# A minibinder against a Nitrospiraceae restriction enzyme domain protein

The starting design was a 63-residue minibinder that laid three β-strands and nearby loops against a mostly helical patch of its target, a type I restriction enzyme R protein N-terminal domain-containing protein from Nitrospiraceae. All structures and binding outcomes here were computed from models of the complex, not measured.

Target sequence: MGRKRILGKTTDIITGRQITDTDDERYRQKLARLLIELKGYEKGDIEPRQRIEMVIGGKKVFSLIDFVVSAGSMKFMVIKFGPGSLVTRERPALAAARILAAYQIPVTVVTNGEDAEILDTYSGTVIATGIDGIPDKASALKKLESITLHQLKPEQVETEKRIISAYDYLEHSLECDDDWCETE

Starting binder: DELELLEESIDLYKNKKYEEKDIDNRYRLKKGYILHVFDFDDQIIYVLSDPYGDTKKVLVEKK

Folding the sequences together gives this model.
Amino acid sequence: MGRKRILGKTTDIITGRQITDTDDERYRQKLARLLIELKGYEKGDIEPRQRIEMVIGGKKVFSLIDFVVSAGSMKFMVIKFGPGSLVTRERPALAAARILAAYQIPVTVVTNGEDAEILDTYSGTVIATGIDGIPDKASALKKLESITLHQLKPEQVETEKRIISAYDYLEHSLECDDDWCETE
Amino acid sequence: DELELLEESIDLYKNKKYEEKDIDNRYRLKKGYILHVFDFDDQIIYVLSDPYGDTKKVLVEKK
């Protein structure tokens, strides 16, 4: 593979639709397969490629979420994939999990495809590490029986959106100093 | 630890004891740490980056 980009198509295991085949997408499909085959989730439990759109300071900002995973009809965890450092992705991933639904989605996962951090969304603390630490469906159902779901107040939601916006600014402003500037 | 470092960094910023103010509201501190300051009407969001570019901590301050 001389270039790093793959120009072909592949079938998304979750939706059955054709999608662009890239190195990053291969990691996402491997993770989707792991959720279904090893963690006990069904395809219907997994919502891929979710997007939170918001306006902060008059500017459009997006948060991209690779998977929203449900157990027993409740959204249980958010998964954000990205190459490199997991620590940098923790806070914006927590923010996304806190505002995506009508309640804070209890578990936040950040992964680069080889490693993972599993966070309690409410406290923001790391509760497990590694791909093996991603909760299976049985564990998710048990946890949902014992937790209280929390909803943020509107001012708290605004703070989480501003945090997402701050991280979005840091990533996109630095890249705009190069040859390419991308706004999404 | 990291929260303490962030709070010390904010203190240095507020007392103008930073080594250099960069463009984009970035304030270079000792040992290559960078404090990013996002000033909103009713709150300030501080983000601390280490010398390797990893963000270490966020603190929200209500005005």

The binder's third strand placed His36, Phe38 and Phe40 along the target helix that includes Thr159 through Leu170. Binder Asp42 and Gln43 made polar contacts near the start of that stretch, while binder Ile45, Val47, Val58 and Val60 added nonpolar packing. Each variant was made from the incumbent, the best design so far, and compared with it.

## The sheet face and flanking loops

The first variant combined R26Q, F40K and D54N. Binder Phe40 had packed against target Ile56 and Arg162, while Arg26 grazed target Leu174 and Asp54 grazed target Ser85 and Thr88. Predicted binding was far weaker, and no reliable pose emerged. Lysine may have put unwelcome positive charge beside the target arginine.

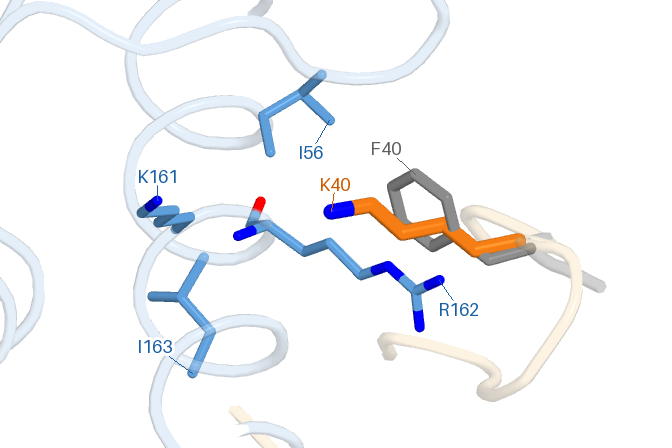
F40K with target Ile56, Lys161, Arg162 and Ile163, showing the old side chain in gray, the new in orange and the target in blue. Dashes in these pictures mark polar contacts in a single prediction; the description keeps to bonds found in a majority of the models.

D24V and Q43L replaced two hydrogen-bonding binder residues: Asp24, paired with target Tyr169, and Gln43, paired with target Thr159 and Arg162. The variant ranked far lower and could not be placed with confidence. Neither new side chain can form hydrogen bonds, which plausibly contributed.

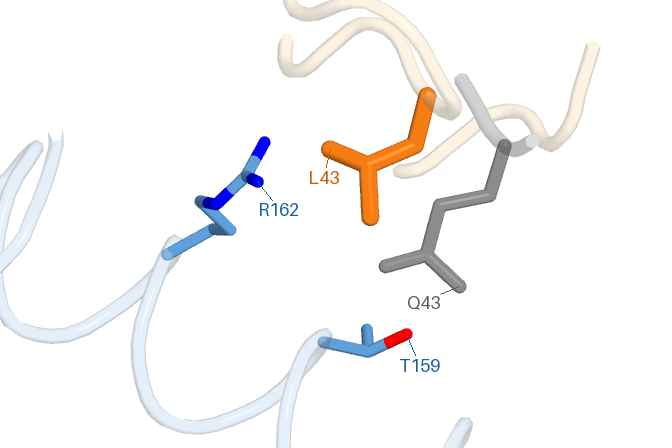
Q43L beside target Thr159 and Arg162.

Next came H36E and V58Y. Binder His36 had rested on target Leu170, and Val58, in the fifth strand, on target Arg91, Ile163 and Tyr167. The pair was predicted to be severely damaging, leaving the pose uncertain. A charge beside leucine or crowding by the larger tyrosine could have been responsible.

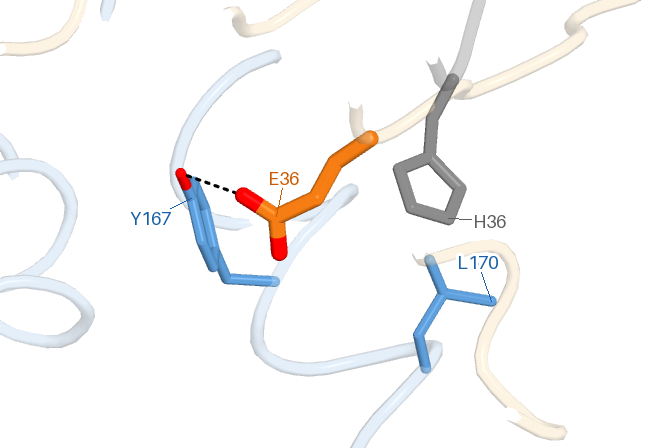
H36E near target Tyr167 and Leu170.

F40V and Q43W altered two binder residues that both lay against target Arg162. These swaps were expected to reduce affinity sharply, and no dependable complex was modelled. Valine probably covered less of the target than phenylalanine, while tryptophan may have been too bulky for the glutamine's polar site.

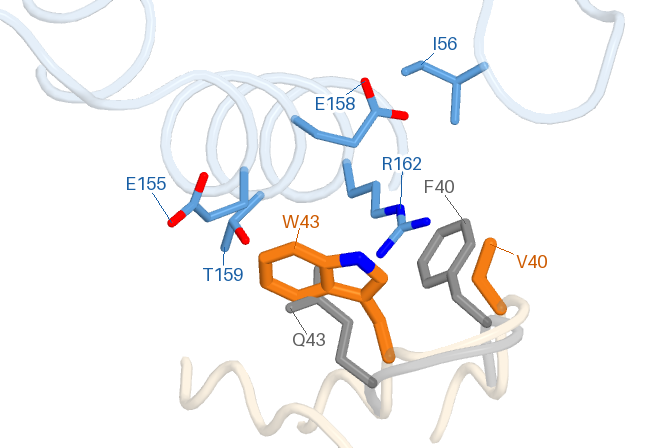
Q43W and F40V among target Ile56, Glu155, Glu158, Thr159 and Arg162.

Binder Gln43 and Val60, both in contact with target Thr159, were changed by Q43N and V60F. This variant fell far below the incumbent, with no settled pose. Asparagine keeps the amide but is one carbon shorter, so it may have missed its partners; the phenylalanine may also have crowded the helix.

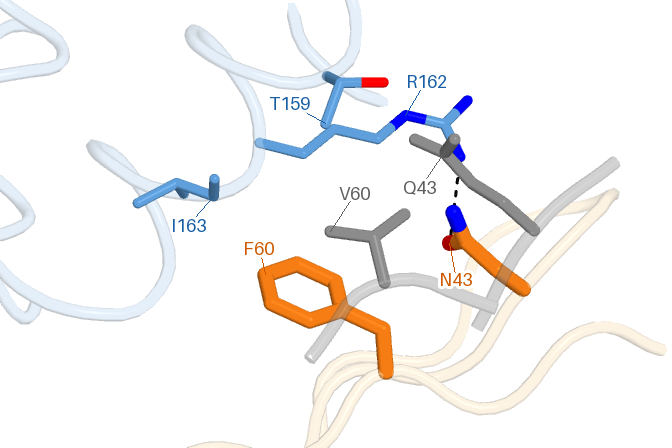
Q43N and V60F with target Thr159, Arg162 and Ile163.

D24E, F38D and F40V came together. Binder Phe38 had covered target Ala166, Tyr169 and Leu170, with Asp24 also on that tyrosine and Phe40 reaching target Ile56. The swaps were predicted to weaken binding greatly, and the placement became unreliable. Burying aspartate against a largely nonpolar patch was a likely cost.

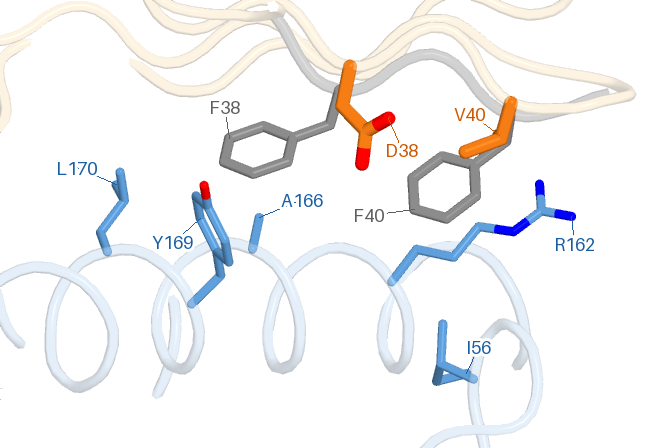
F38D and F40V facing target Ile56, Arg162, Ala166, Tyr169 and Leu170.

D24L replaced the binder's hydrogen-bond partner for target Tyr169, and V58W enlarged the residue lying against target Arg91, Ile163 and Tyr167. Predicted binding was much weaker, without a trustworthy pose. As with tyrosine earlier, a large ring may not have fitted at binder position 58, although the swap at 24 could also have mattered.

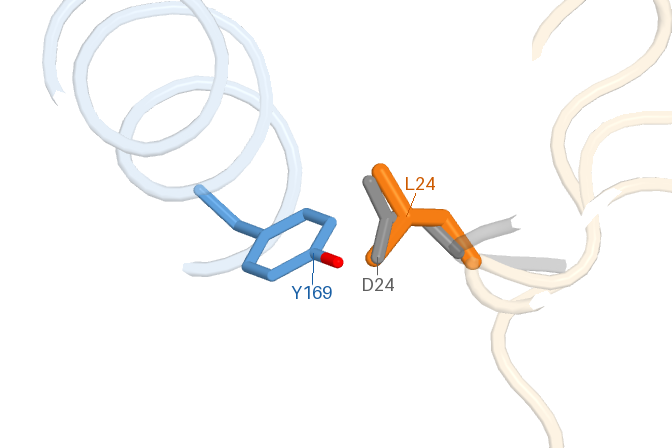
D24L beside target Tyr169.

## The two ends of the target helix

Another variant carried H36S, V37P and V60I. Binder His36 had touched target Leu170, Val60 had touched target Thr159, and binder Val37 had no persistent contact. It ranked higher and became the incumbent, carrying all three swaps forward.

Binder Ser36 and Ile60 kept the same partners, and Pro37 stayed off the interface. In the binder's second strand, Asn25 now packed against target Tyr169, and Arg26 lay against target Leu170 and hydrogen-bonded to its backbone. Binder Asp24 lost its original hydrogen bond to target Tyr169. The smaller serine or the proline may have let the second strand settle closer, but no single swap could be credited.

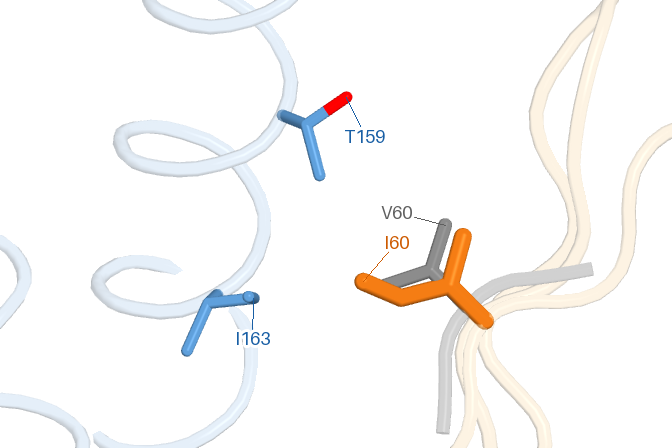
V60I near target Thr159 and Ile163.

F38L, F40I and D42V changed both binder phenylalanines along the helix, together with the loop aspartate that formed a salt bridge to target Arg162. A large loss of affinity was predicted, and no convincing pose remained. Valine cannot make that bridge, and the aliphatic replacements may have matched the surface less well than flat rings.

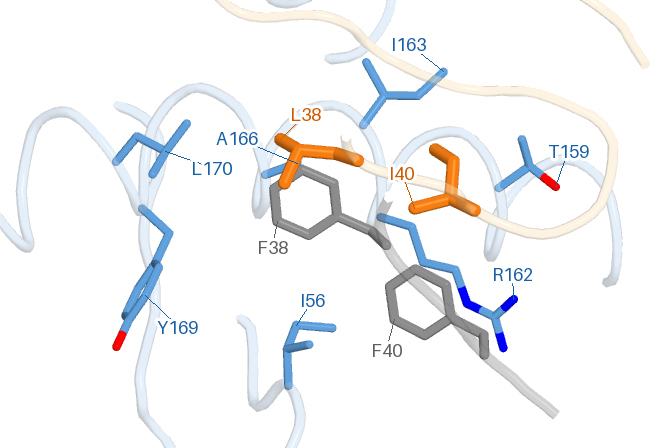
F38L and F40I against target Ile56, Arg162, Ala166, Tyr169 and Leu170.

Q43E was paired with V58F. Binder Gln43 had hydrogen-bonded to target Thr159 and Arg162, while Val58 packed against target Ile163 and Tyr167. The variant ranked far lower. Glu43 kept the bond to the threonine and formed a salt bridge with the arginine, but Phe58 rested on target Arg91 instead of the valine's partners, and binder Asn25 lost target Tyr169. The lost packing seemed to outweigh any benefit from the new charge pair.

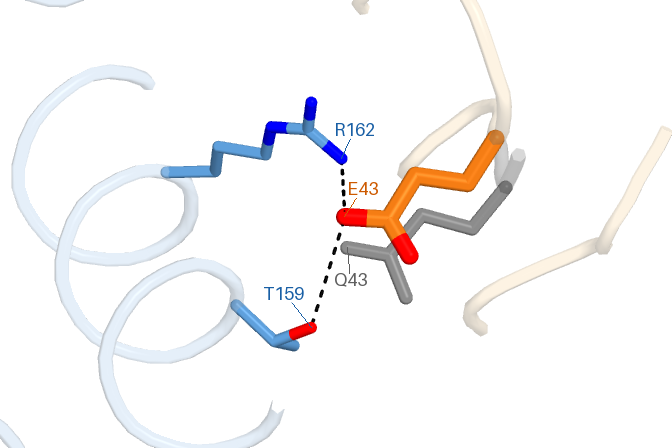
Q43E with target Thr159 and Arg162.

D24Y, F38Y and D42S followed. In the incumbent, Asp24 had a backbone hydrogen bond with target Tyr169, Phe38 lay on the patch around target Ala166, and Asp42 paired with target Arg162. The combination was predicted to be highly damaging and gave no clear binding mode. Loss of the salt bridge or burial of a tyrosine hydroxyl could have explained it.

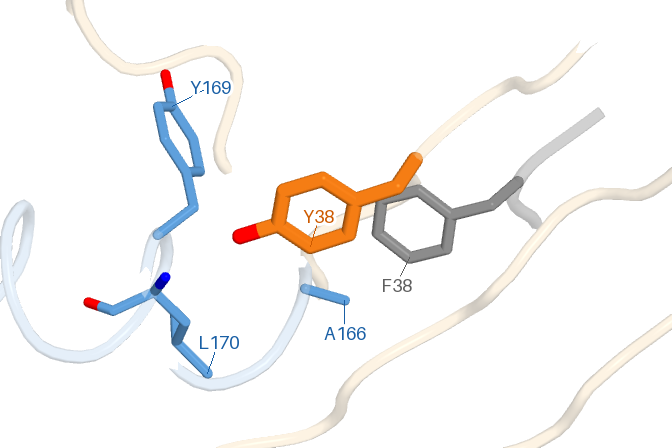
F38Y over target Ala166, Tyr169 and Leu170.

R26E reversed the charge of the binder residue bonded to the backbone of target Leu170, while F40M replaced the ring on target Ile56 and Arg162. Modelled binding weakened greatly, and the pose was unresolved. Glutamate's side chain cannot donate a hydrogen bond as arginine's does, and flexible methionine may have packed less firmly than phenylalanine.

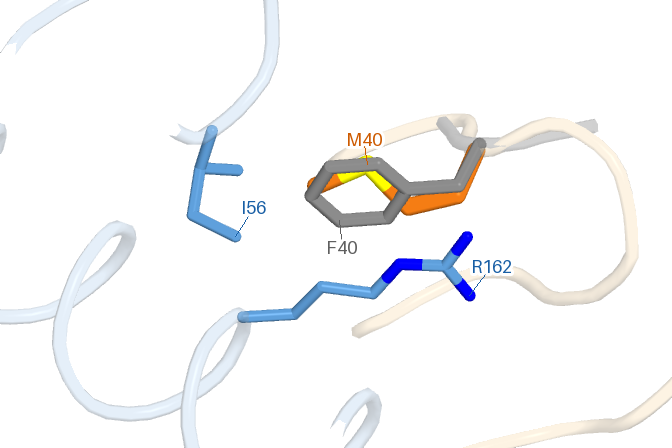
F40M beside target Ile56 and Arg162.

## The periphery and the central strands

K16G, in a binder loop, and D22Y, in the first strand, changed residues with no lasting target contact. They were predicted to strengthen binding, and both passed into the new incumbent. Neither new residue made a steady contact, and binder Thr55 lost its backbone hydrogen bond to target Thr88. The contacts did not explain the gain; an effect on the binder's own fold was possible.

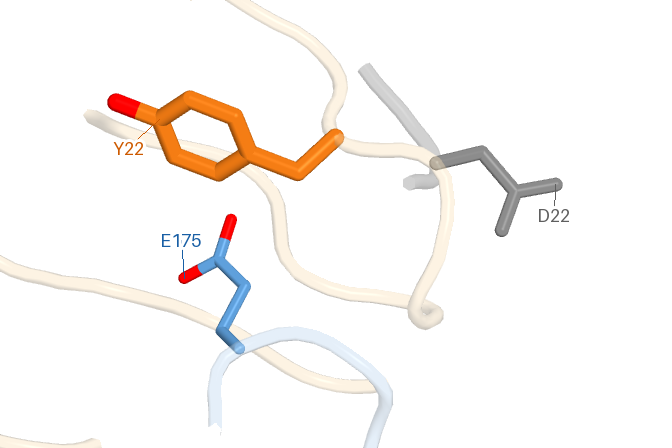
D22Y shown with target Glu175.

I23S, F38Y and I60Y were tried together. Binder Ile23 had only brushed target Tyr169, whereas Phe38 packed against that residue and its neighbours, and Ile60 met target Thr159. The variant ranked far below the incumbent and lacked a credible pose. The added hydroxyl at binder position 38 was again a suspect, as was aromatic bulk at 60.

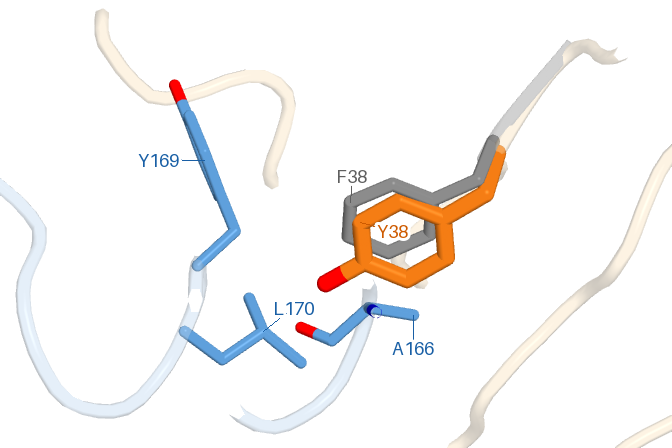
F38Y facing target Ala166, Tyr169 and Leu170.

The next swaps were Y22R, F38I and I45S. Binder Tyr22 had no regular partner, Phe38 covered the patch around target Ala166, and Ile45, in the fourth strand, lay on target Arg162 and Ile163. Expected affinity dropped steeply, with no reliable placement. Shrinking two central side chains probably removed much of the nonpolar packing.

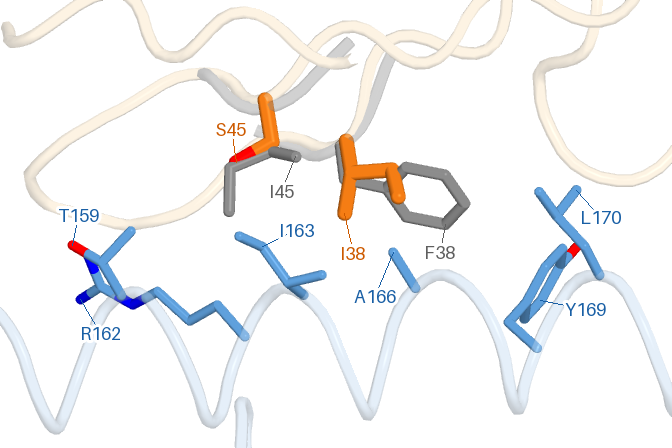
F38I and I45S along target Thr159, Arg162, Ile163, Ala166, Tyr169 and Leu170.

D24K and D42E altered two binder loops. Asp24 by then rested against target Ser173, and Asp42 still paired with target Arg162. Predicted binding was weaker. Glu42 preserved the salt bridge, while Lys24 gained one to target Asp179 and a backbone hydrogen bond to target Tyr169. These contacts did not account for the decline, though exposed charge pairs between flexible side chains often contribute little.

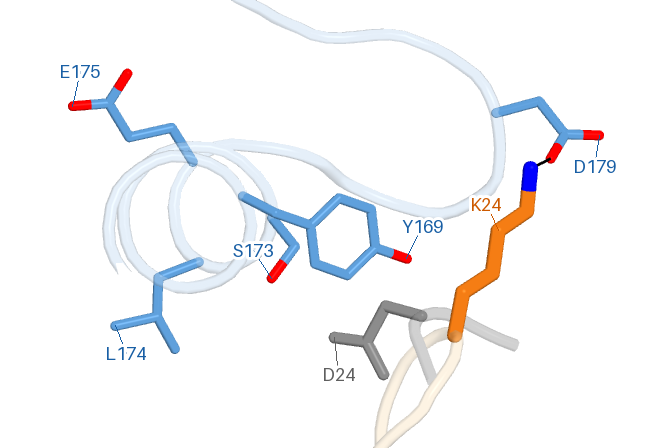
D24K among target Tyr169, Ser173, Leu174, Glu175 and Asp179.

F38Y, F40I and Q43K changed the binder ring over target Ala166 and two binder residues touching target Arg162. This set was expected to reduce affinity greatly, and its pose was uncertain. Lysine may have been repelled by the arginine, compounding any poorer fit at the two phenylalanine sites.

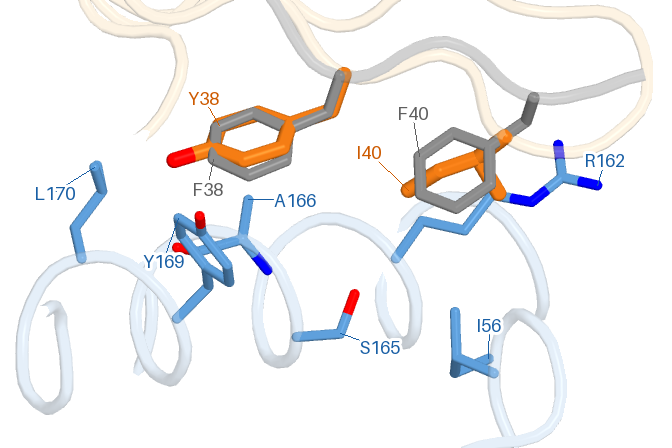
F38Y and F40I with target Ile56, Arg162, Ser165, Ala166, Tyr169 and Leu170.

F38I and I45G replaced binder Phe38, on target Ala166, Tyr169 and Leu170, and binder Ile45, on target Arg162 and Ile163. The variant ranked much lower and could not be positioned reliably. Glycine offers no side chain for packing and tends to destabilize strands, so both interface and sheet may have suffered.

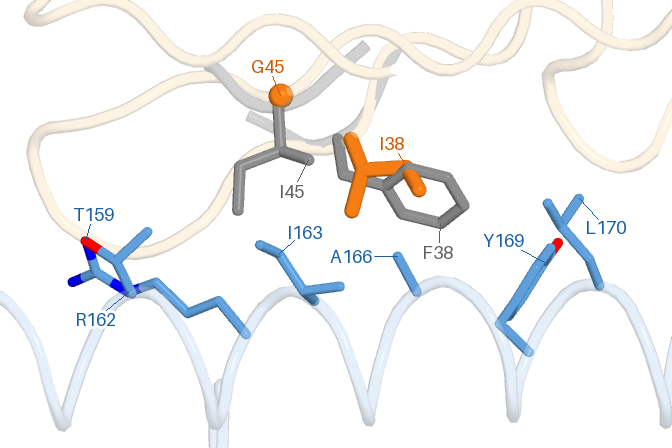
F38I and I45G near target Arg162, Ile163, Ala166, Tyr169 and Leu170.

## The whole interface

The best design carried K16G, D22Y, H36S, V37P and V60I. It ranked far higher than the start, and its interface was predicted with confidence.

Final binder: DELELLEESIDLYKNGKYEEKYIDNRYRLKKGYILSPFDFDDQIIYVLSDPYGDTKKVLIEKK

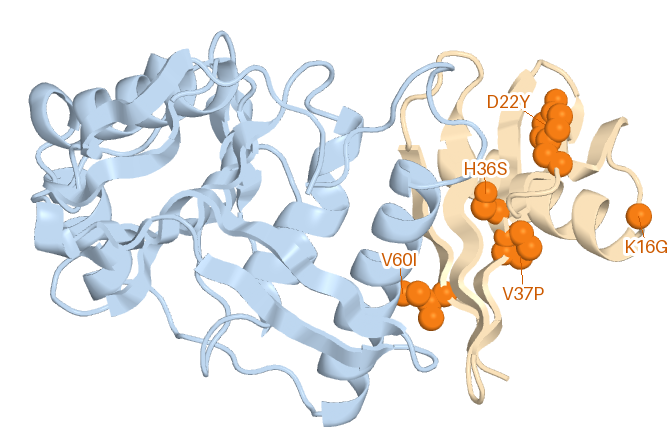
The final complex, with the target pale blue, the binder pale orange and side chains that differ from the start as orange spheres.

The predictions favored a nonpolar sheet face along the target helix: binder Phe38 on target Ala166, Tyr169 and Leu170, binder Phe40 on target Ile56 and Arg162, and branched aliphatic residues at binder positions 45, 47, 58 and 60. At one end, they favored binder Asp42 and Gln43 as acid and amide partners for target Arg162. At the other, they favored an arrangement with a small Ser36 in the binder and its Asn25 and Arg26 against target Tyr169 and Leu170, respectively.

Variants ranked lower when they replaced either phenylalanine, put aromatic rings at binder positions 58 or 60, shrank Ile45, or altered Asp24, Arg26, Asp42 or Gln43, and extra salt bridges were no guarantee of stronger predicted binding. Because every variant combined swaps, these preferences remained inferences about individual positions. Both predicted gains came with the central residues preserved and the changes made at the rim or away from the interface.